# Reading a nanobody interface on a chorismate pyruvate-lyase

What should a binder offer to an arginine that sits on a strand, with oily and acidic neighbours close by? That arginine is the most distinctive feature of the site explored here. The target is a putative chorismate pyruvate-lyase from Methylopumilus; enzymes of this family release pyruvate from chorismate to make 4-hydroxybenzoate. The binder is a nanobody. Every structure here is a computer model, and every outcome is a prediction computed from such models, not a laboratory measurement.

Target sequence: MSWLLSPPVQGNKLSWLMEEGSLTERLKKEFDDVKVEVVYEGAYLLDKSFYMREVFLKSNDSPKVFARTLVKKEDLQEVWSSLKNLGDQSLATILFNSPEIKKISVFYKELFLDDSIFAHINALSPIHQKSLWARRSSWEKQGTYLELLEIFL

Starting nanobody sequence: QVQLQESGGGSVQAGGSLKLSCAASGRTLSLYDMGWFRQAPGQDREFVATILQVGMEMYADSVKGRFTISRDNAKNTGYLQMNSLKPEDTAVYYCAATDDFLDFTVESVDYWGQGTQVTVSS

Structure prediction before any mutation:
Amino acid sequence: MSWLLSPPVQGNKLSWLMEEGSLTERLKKEFDDVKVEVVYEGAYLLDKSFYMREVFLKSNDSPKVFARTLVKKEDLQEVWSSLKNLGDQSLATILFNSPEIKKISVFYKELFLDDSIFAHINALSPIHQKSLWARRSSWEKQGTYLELLEIFL
Amino acid sequence: QVQLQESGGGSVQAGGSLKLSCAASGRTLSLYDMGWFRQAPGQDREFVATILQVGMEMYADSVKGRFTISRDNAKNTGYLQMNSLKPEDTAVYYCAATDDFLDFTVESVDYWGQGTQVTVSS
């Protein structure tokens, strides 16, 4: 199933998928004890010139969102340097606090067990749902890019 | 569905260059992350290079600095420019496409080409 410009869903699920602001701030408004758990931060396995960061956004230790960020390491030296010091803070603190950062695309996909990212998340934290919705967004700053994948648990 | 067809393979002496093409049909290649894998006799398919939808390029360490991936969305075609070829680059090269962001791995590829032989002689 290919990535879609609009998710064919309704109601609360659509409202979350179409959230244009910080998912972390929205989680904090609707859930208790929201925290970021970093499960991987380092070199991307396929190309070590890339930095990858994977997190769960959790409420009361229950994962609500899985997020993967990819950016070129050379861009961490200047343009995306704030990522290096993010620690257990949300990526949203960077994306929505800098007017020079622009979202240039977003796509949606329903994921199933035979999708490799679904299997990856399931190995980290067991998934009980039959399917999950994902959104992929690309962000631009000064001619460089950041790829963000968000999966709603 | 996307169908992928490679071309541009052949024989070349070490130090030479080849440019592979991957023509896509059925759907636009710009909707996918696309890339190249290769398989030498008796080996597993291994990652060579990928170019993401947004144009970010990634390379295996063994080819970095020698190979360049690109695509031309108007022609619905991807390319792999291979320079400074070594006998170790001898393999069947496969074009691949996926809409999965996790990793560009053999398991994550949704569509494969038929493969094109590249032979590098010393």
């Amino acid at each position: 199933m290919s990535w879609l410009l609009s998710p064919p869903v309704q109601g609360n699920k659509l409202s979350w998928l179409m959230e244009e602001g910080s998912l972390t701030e929205r989680l904090k408004k609707e859930f208790d004890d929201v925290k970021v758990e970093v499960v991987y931060e380092g070199a991307y396995l396929l190309d070590k010139s890339f930095y990858m960061r994977e997190v769960f956004l959790k409420s009361n230790d229950s994962p609500k969102v899985f997020a993967r960020t990819l950016v070129k390491k050379e861009d961490l030296q200047e343009v995306w340097s704030s990522l290096k010091n993010l620690g257990d803070q949300s990526l949203a603190t960077i994306l929505f606090n800098s007017p020079e950062i622009k979202k240039i695309s977003v796509f949606y996909k329903e994921l199933f067990l035979d999708d490799s990212i679904f299997a990856h998340i399931n190995a980290l934290s067991p998934i009980h749902q039959k399917s999950l919705w994902a959104r992929r967004s690309s962000w631009e700053k000064q001619g460089t890019y950041l790829e963000l994948l968000e999966i709603f648990l | 569905q996307v169908q992928l067809q490679e071309s541009g393979g052949g024989s070349v002496q070490a130090g030479g260059s080849l440019k592979l093409s991957c023509a896509a049909s059925g759907r636009t290649l710009s909707l996918y992350d696309m890339g190249w894998f290769r398989q030498a006799p008796g080996q597993d398919r291994e990652f060579v290079a990928t170019i993401l939808q947004v144009g970010m390029e990634m390379y295996a360490d063994s080819v970095k600095g020698r190979f360049t991936i690109s695509r031309d969305n108007a022609k619905n075609t991807g390319y792999l420019q291979m320079n400074s070829l070594k006998p170790e680059d001898t393999a069947v090269y496969y074009c691949a496409a996926t809409d999965d962001f996790l990793d560009f791995t053999v398991e994550s590829v949704d569509y494969w080409g038929q493969g094109t032989q590249v032979t590098v002689s010393s």

Residues are numbered sequentially along each chain, so nanobody positions don't follow an antibody numbering scheme.

How does the starting design meet the site? The arginine is the target's R136. The binder's D33, in CDR1, forms a salt bridge with it, and Q53, in CDR2, hydrogen-bonds to it. M56 and M58, also in CDR2, cover a greasy patch around the target's F50, L70 and Y145. In CDR3, D99 pairs with the target's K109, D100 hydrogen-bonds to S116, and F101 lies against R136 and L149. At the edge, the framework residue K64 forms a salt bridge with the target's D47. Each step below is compared with the reference, the best design so far.

## D99E

Can the acid in CDR3 be one carbon longer? In the reference, D99 touches the target's S2 and K109, forms a salt bridge with K109, and makes backbone hydrogen bonds to W3 and K109.

Predicted affinity is essentially unchanged, and the reference stays as it was. E99 gives up the salt bridge with K109 but hydrogen-bonds to S2, through both its side chain and its backbone, and touches W3. The new polar contacts may offset the lost one.

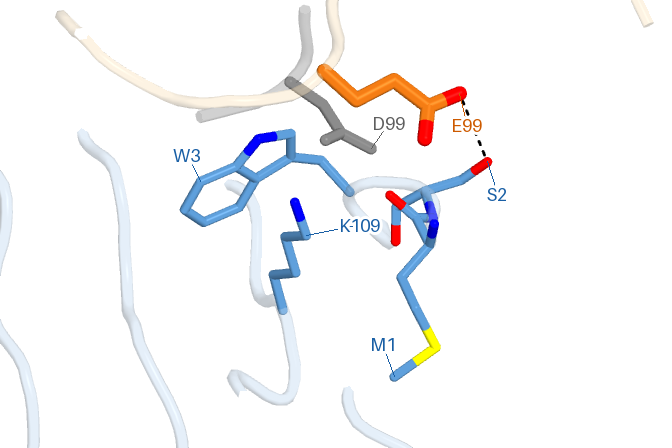
D99E in close-up, with the old side chain gray, the new one orange, and the target's M1, S2, W3 and K109 in blue. Here and below, any dashes link polar atoms that lie close in one sampled model; the text follows the consensus of the predictions, so the two can differ.

## M56W, M58F, L102Y and D103L

Would larger rings suit the greasy patch? M56 rests on the target's F50, Y145 and E147, and M58 on Y44, D47, F50 and L70. In CDR3, L102 touches R68 and bonds to it through its backbone, while D103 only grazes Y44 and R68. This step changes all four.

The modelled interaction gets much weaker, and the reference is kept. The model doesn't place the new side chains reliably, so there are no contacts to interpret. Crowding by the added bulk is possible, but no single substitution can be blamed.

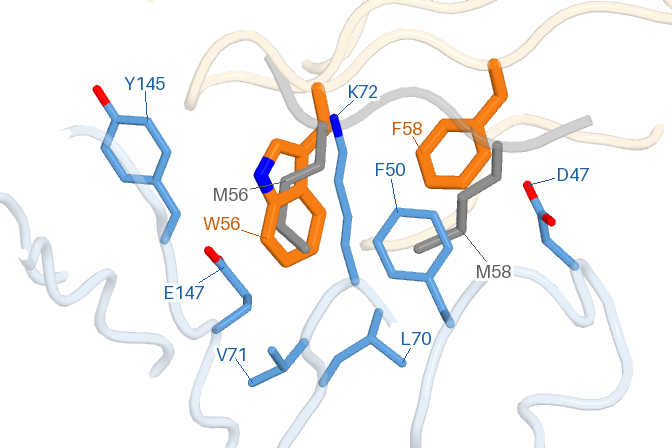
Close-up of M56W and M58F, with the target's D47, F50, L70, V71, K72, Y145 and E147.

## T50I and F101Y

What if the phenylalanine beside R136 gains a hydroxyl, while T50 in CDR2 becomes isoleucine? F101 touches R136 and L149 and makes a backbone hydrogen bond to R68. T50 has no lasting contact with the target.

Predicted binding is stronger, and both substitutions join the reference. Y101 now reaches W3, R68, I117, R136 and L149, and hydrogen-bonds to E147. A hydroxyl on an aromatic ring suits a site that mixes greasy and polar residues, which may help. I50 still touches nothing steadily, and its share in the gain is untested.

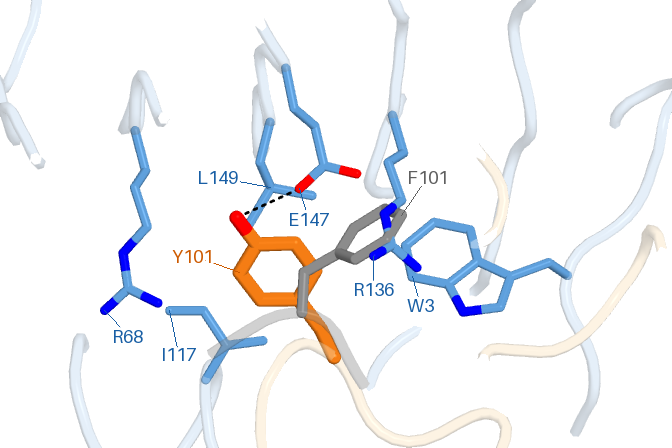
Close-up of F101Y, with the target's W3, R68, I117, R136, E147 and L149.

## Q53F, V54Y, M56Y and M58I

Can much of CDR2 be rebuilt at once? Q53 lies against W3, F107 and R136 and hydrogen-bonds to R136. V54 touches S138 and E147, M56 spans F50, L70, Y145, L146 and E147, and M58 covers Y44, D47, F50 and L70.

The predicted effect is neutral, so the reference doesn't change. F53 keeps its neighbours but loses the hydrogen bond. Y54 moves toward I104 and F107, Y56 adds V71, K72 and a hydrogen bond to the backbone of Y145, and I58 swaps L70 for L46. Elsewhere, Y101 loses I117 and its bond to E147. Gains and losses may simply cancel.

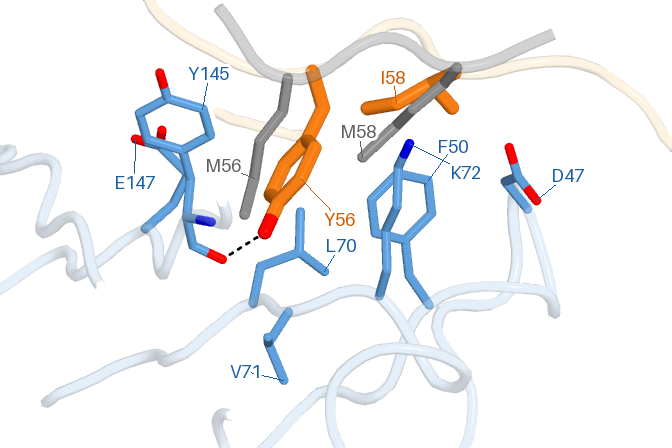
Close-up of M56Y and M58I, with the target's D47, F50, L70, V71, K72, Y145 and E147.

## D99E and Y101F

Does the hydroxyl at position 101 matter once the longer acid returns at 99? Y101 has the broad contacts described above, including the hydrogen bond to E147. D99 now hydrogen-bonds to S2 as well as holding its salt bridge with K109.

Predicted affinity falls, and neither substitution is kept. F101 retains only L149, while E99 shifts toward M1 and S2 and loses the salt bridge. Phenylalanine can't replace the tyrosine's side-chain hydrogen bond, a plausible part of the loss, though the pair was tested together.

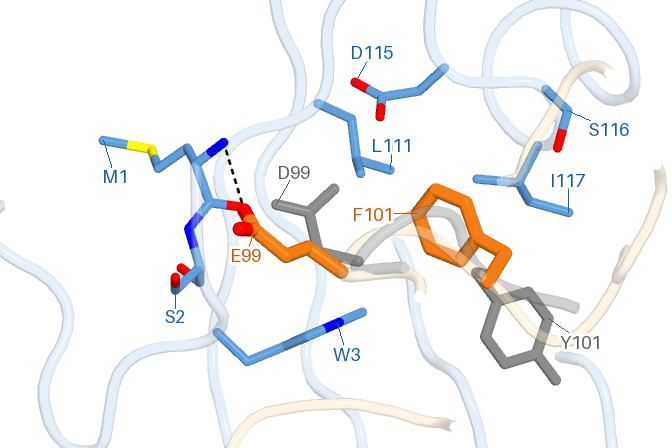
Close-up of Y101F and D99E, with the target's M1, S2, W3, L111, D115, S116 and I117.

## M58L and Y101W

Could a larger aromatic do better at 101, with leucine at 58? Y101 still bridges W3, R68, I117, R136 and L149 and bonds to E147; M58 touches Y44, D47, F50 and L70.

The predicted effect is strongly negative, and the reference stands. W101 finds many neighbours, among them R68, L70, R136, E147, L148 and L149, but leaves W3 and I117. L58 loses L70. The contact list alone doesn't explain so large a drop; the extra size of tryptophan may be poorly accommodated.

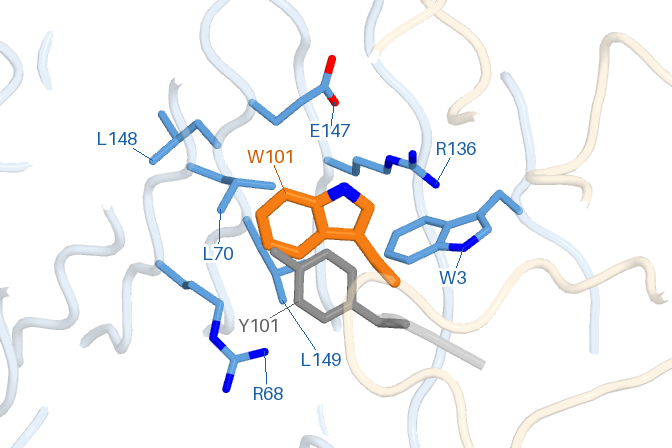
Close-up of Y101W, with the target's W3, R68, L70, R136, E147, L148 and L149.

## M56W

How does tryptophan fare at 56 on its own? The methionine there rests on F50, L70, Y145, L146 and E147.

The modelled interaction gets weaker, this time with a single substitution responsible, so M56 stays. W56 keeps most of those neighbours and adds K72, yet D33 loses its salt bridge with R136, and Q53 loses W3 and F107. The bulky ring may disturb the surrounding fit more than it helps locally.

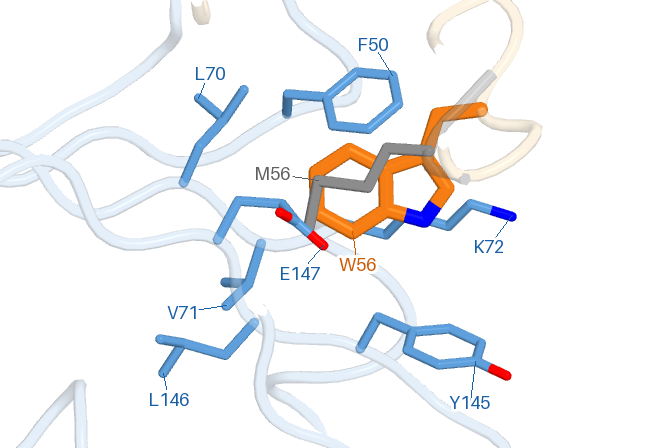
Close-up of M56W, with the target's F50, L70, V71, K72, Y145, L146 and E147.

## D99Q

Is the charge at 99 needed, or only its polarity? D99 hydrogen-bonds to S2, forms a salt bridge with K109, and makes backbone bonds to W3 and K109.

Predicted binding is weaker, and D99 remains. Q99 still bonds to S2 and touches W3, but the salt bridge and the backbone bond to K109 are gone. A neutral side chain can't form that salt bridge; even so, D99E lost it earlier without a predicted penalty, so the contacts don't settle the cause.

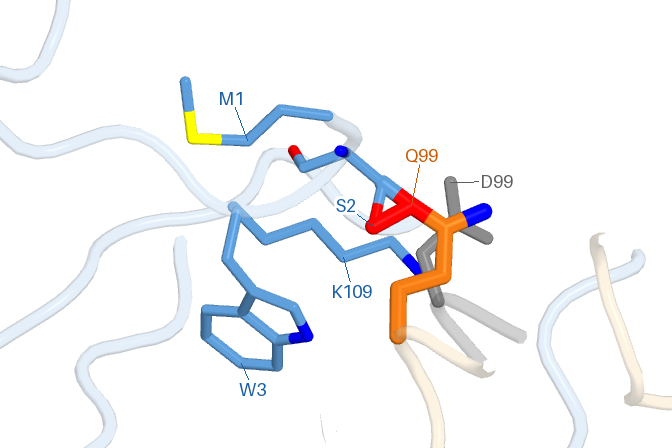
Close-up of D99Q, with the target's M1, S2, W3 and K109.

## Y101K and L102F

What happens when a positive charge replaces Y101, beside R136 and E147, and L102 becomes phenylalanine? L102 touches Y44 and L70 and makes a backbone hydrogen bond to Y44.

Predicted affinity decreases sharply, and both are dropped. K101 forms a salt bridge with E147 but places its charge near that of R136 and loses W3, R68, I117 and L149. F102 gains R68, E147 and L149. Repulsion between like charges is a likely contributor, though F102 can't be cleared.

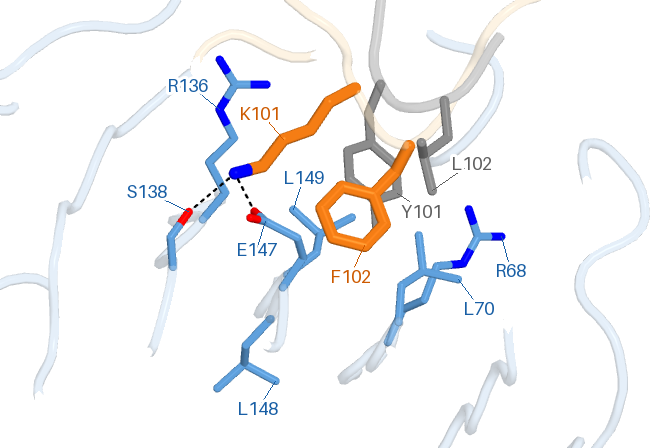
Close-up of L102F and Y101K, with the target's R68, L70, R136, S138, E147, L148 and L149.

## Q53M

Would a greasy side chain serve better than a polar one at 53? Q53 lies against W3, F107 and R136, with a hydrogen bond to R136.

The predicted effect is positive, and M53 enters the reference. It gives up that hydrogen bond yet still covers W3 and F107. Nonpolar methionine probably suits these two aromatic residues better. Nearby, D100 and L102 gain contact with S116, while M58 loses L70.

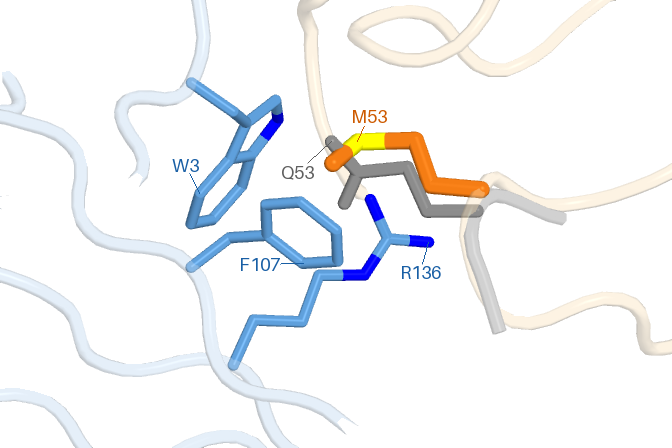
Close-up of Q53M, with the target's W3, F107 and R136.

## Y32H

Does the ring at the edge of CDR1 matter? Y32 makes only slight contact with S2.

Predicted affinity holds steady, and the reference keeps Y32. H32 has the same slight contact. D99 trades its salt bridge with K109 for contacts with M1 and S2. A side chain that touches so little may have little influence.

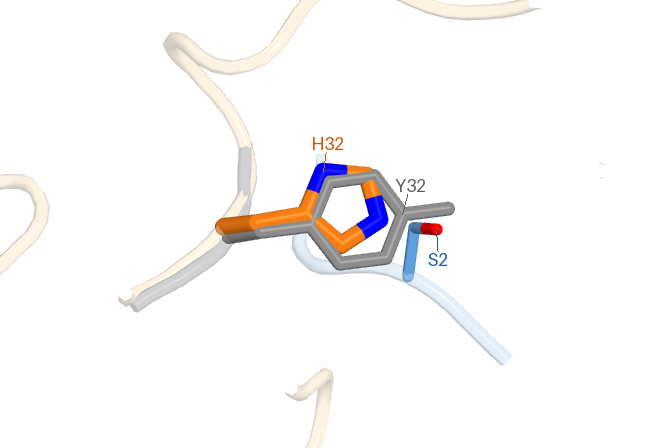
Close-up of Y32H, with the target's S2.

## Y32R, Y59V, F104L and S108E

How much do the outlying positions tolerate? Y59, in CDR2, makes a backbone hydrogen bond to D47. Y32 and F104 just graze S2 and L46, and S108, in CDR3, has no steady contact.

The modelled interaction becomes far weaker, and all four are discarded. V59 loses the bond to D47, L104 has no lasting contact, and R32 and E108 add little. Losing the D47 bond may contribute, but the few changed contacts don't fully account for the size of the fall.

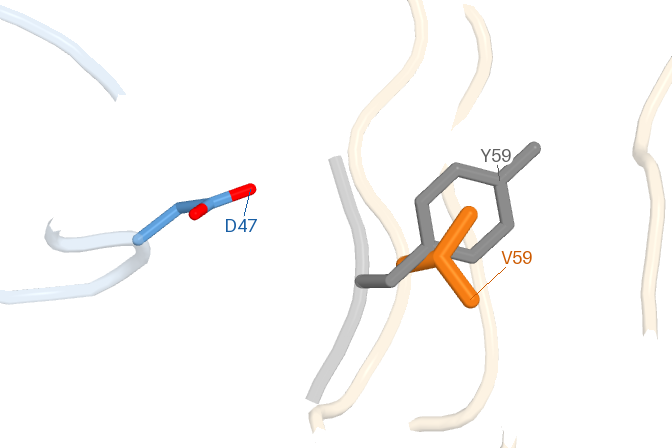
Close-up of Y59V, with the target's D47.

## Y32H, V54T, E57T and L102G

Can CDR2 become more polar while CDR3 sheds a side chain? V54 touches S138 and E147, E57 only skims D47 and F50, and L102 rests on S116, I117 and H120 with a backbone bond to Y44. Y32H returns alongside.

Predicted affinity rises, and all four are carried forward. T54 adds F107 and a hydrogen bond to E147, T57 still skims F50, and G102 keeps its backbone bond. Threonine's hydroxyl suits the acidic E147, a possible reason for the gain, but the four aren't separated.

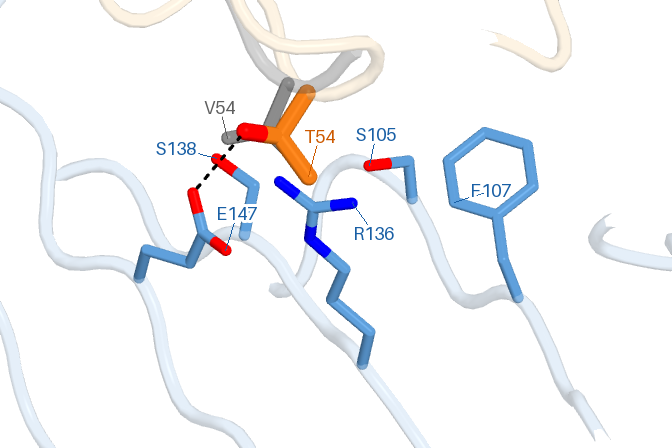
Close-up of V54T, with the target's S105, F107, R136, S138 and E147.

## D99L

Does position 99 still need an acid? In this reference D99 touches M1 and S2, hydrogen-bonds to S2, and makes backbone bonds to W3 and K109, without the salt bridge.

The predicted effect is negligible, and D99 stays. L99 keeps S2 and both backbone bonds, while R27 loses a hydrogen bond to S2. The preserved backbone bonds may explain the tolerance.

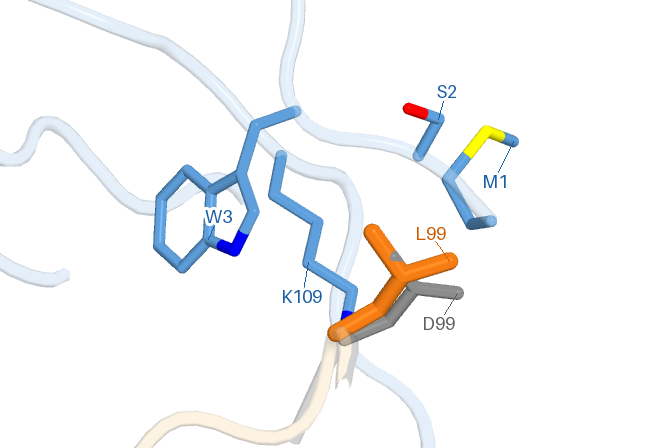
Close-up of D99L, with the target's M1, S2, W3 and K109.

## D33T and T57I

Can R136 do without its acidic partner? D33 forms a salt bridge with it; T57 only skims F50.

Predicted binding is weaker, and neither substitution is adopted. T33 hardly meets R136, I57 touches no more than T57 did, and L31 loses F107. Uncharged threonine can't replace the salt bridge, the likeliest reason, although the two changes came together.

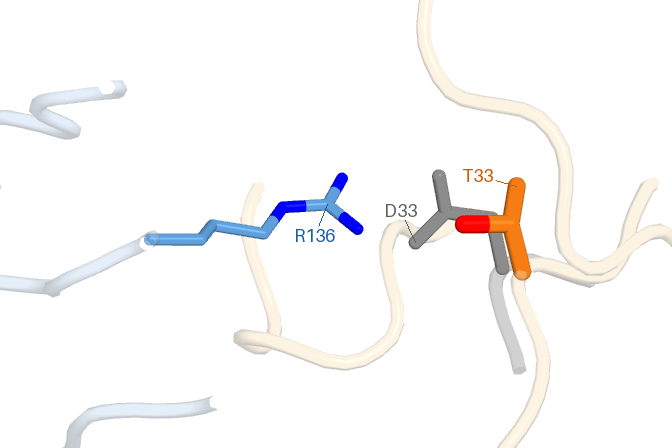
Close-up of D33T, with the target's R136.

## The final design

Which design comes out ahead? The best is the last reference, which carries Y32H, T50I, Q53M, V54T, E57T, F101Y and L102G. Its predicted binding is far stronger than the starting design's.

Final nanobody sequence: QVQLQESGGGSVQAGGSLKLSCAASGRTLSLHDMGWFRQAPGQDREFVAIILMTGMTMYADSVKGRFTISRDNAKNTGYLQMNSLKPEDTAVYYCAATDDYGDFTVESVDYWGQGTQVTVSS

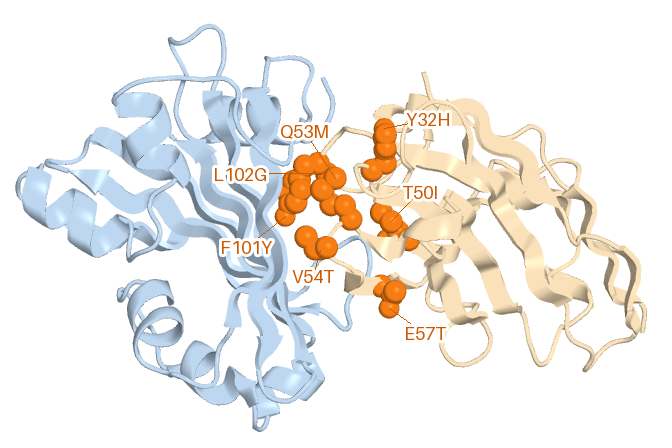
The whole final complex, with the target pale blue, the binder pale orange, and the side chains that differ from the start shown as orange spheres.

## What this target wants from a binder

What would the predictions favor in a new design? For R136, an acid at binder position 33; removing it, alongside T57I, came with weaker predicted binding. For W3 and F107, a flexible nonpolar side chain at 53, where methionine alone brought a predicted gain.

For the patch around F50, L70 and Y145, methionine at 56 is favored over tryptophan, while tyrosine was tolerated within a group. Methionine at 58 also served well, though its replacements were never tested alone. At 54, threonine can bond to E147, but its benefit isn't isolated.

At 101, tyrosine has the best record, touching greasy and polar residues together. Phenylalanine, tryptophan and lysine all appeared in weaker designs, each with a companion change, and a positive charge near R136 looks especially unwise. Position 102 accepts glycine in a successful group, so its side chain seems dispensable.

Position 99 is less clear: glutamine is predicted to hurt, while glutamate and leucine alone are neutral, so no simple rule about charge holds. D100's bonds to S116 and K64's salt bridge with D47 persist in the final model but were never tested by substitution. Above all, the predictions caution against adding bulk merely to gain contacts.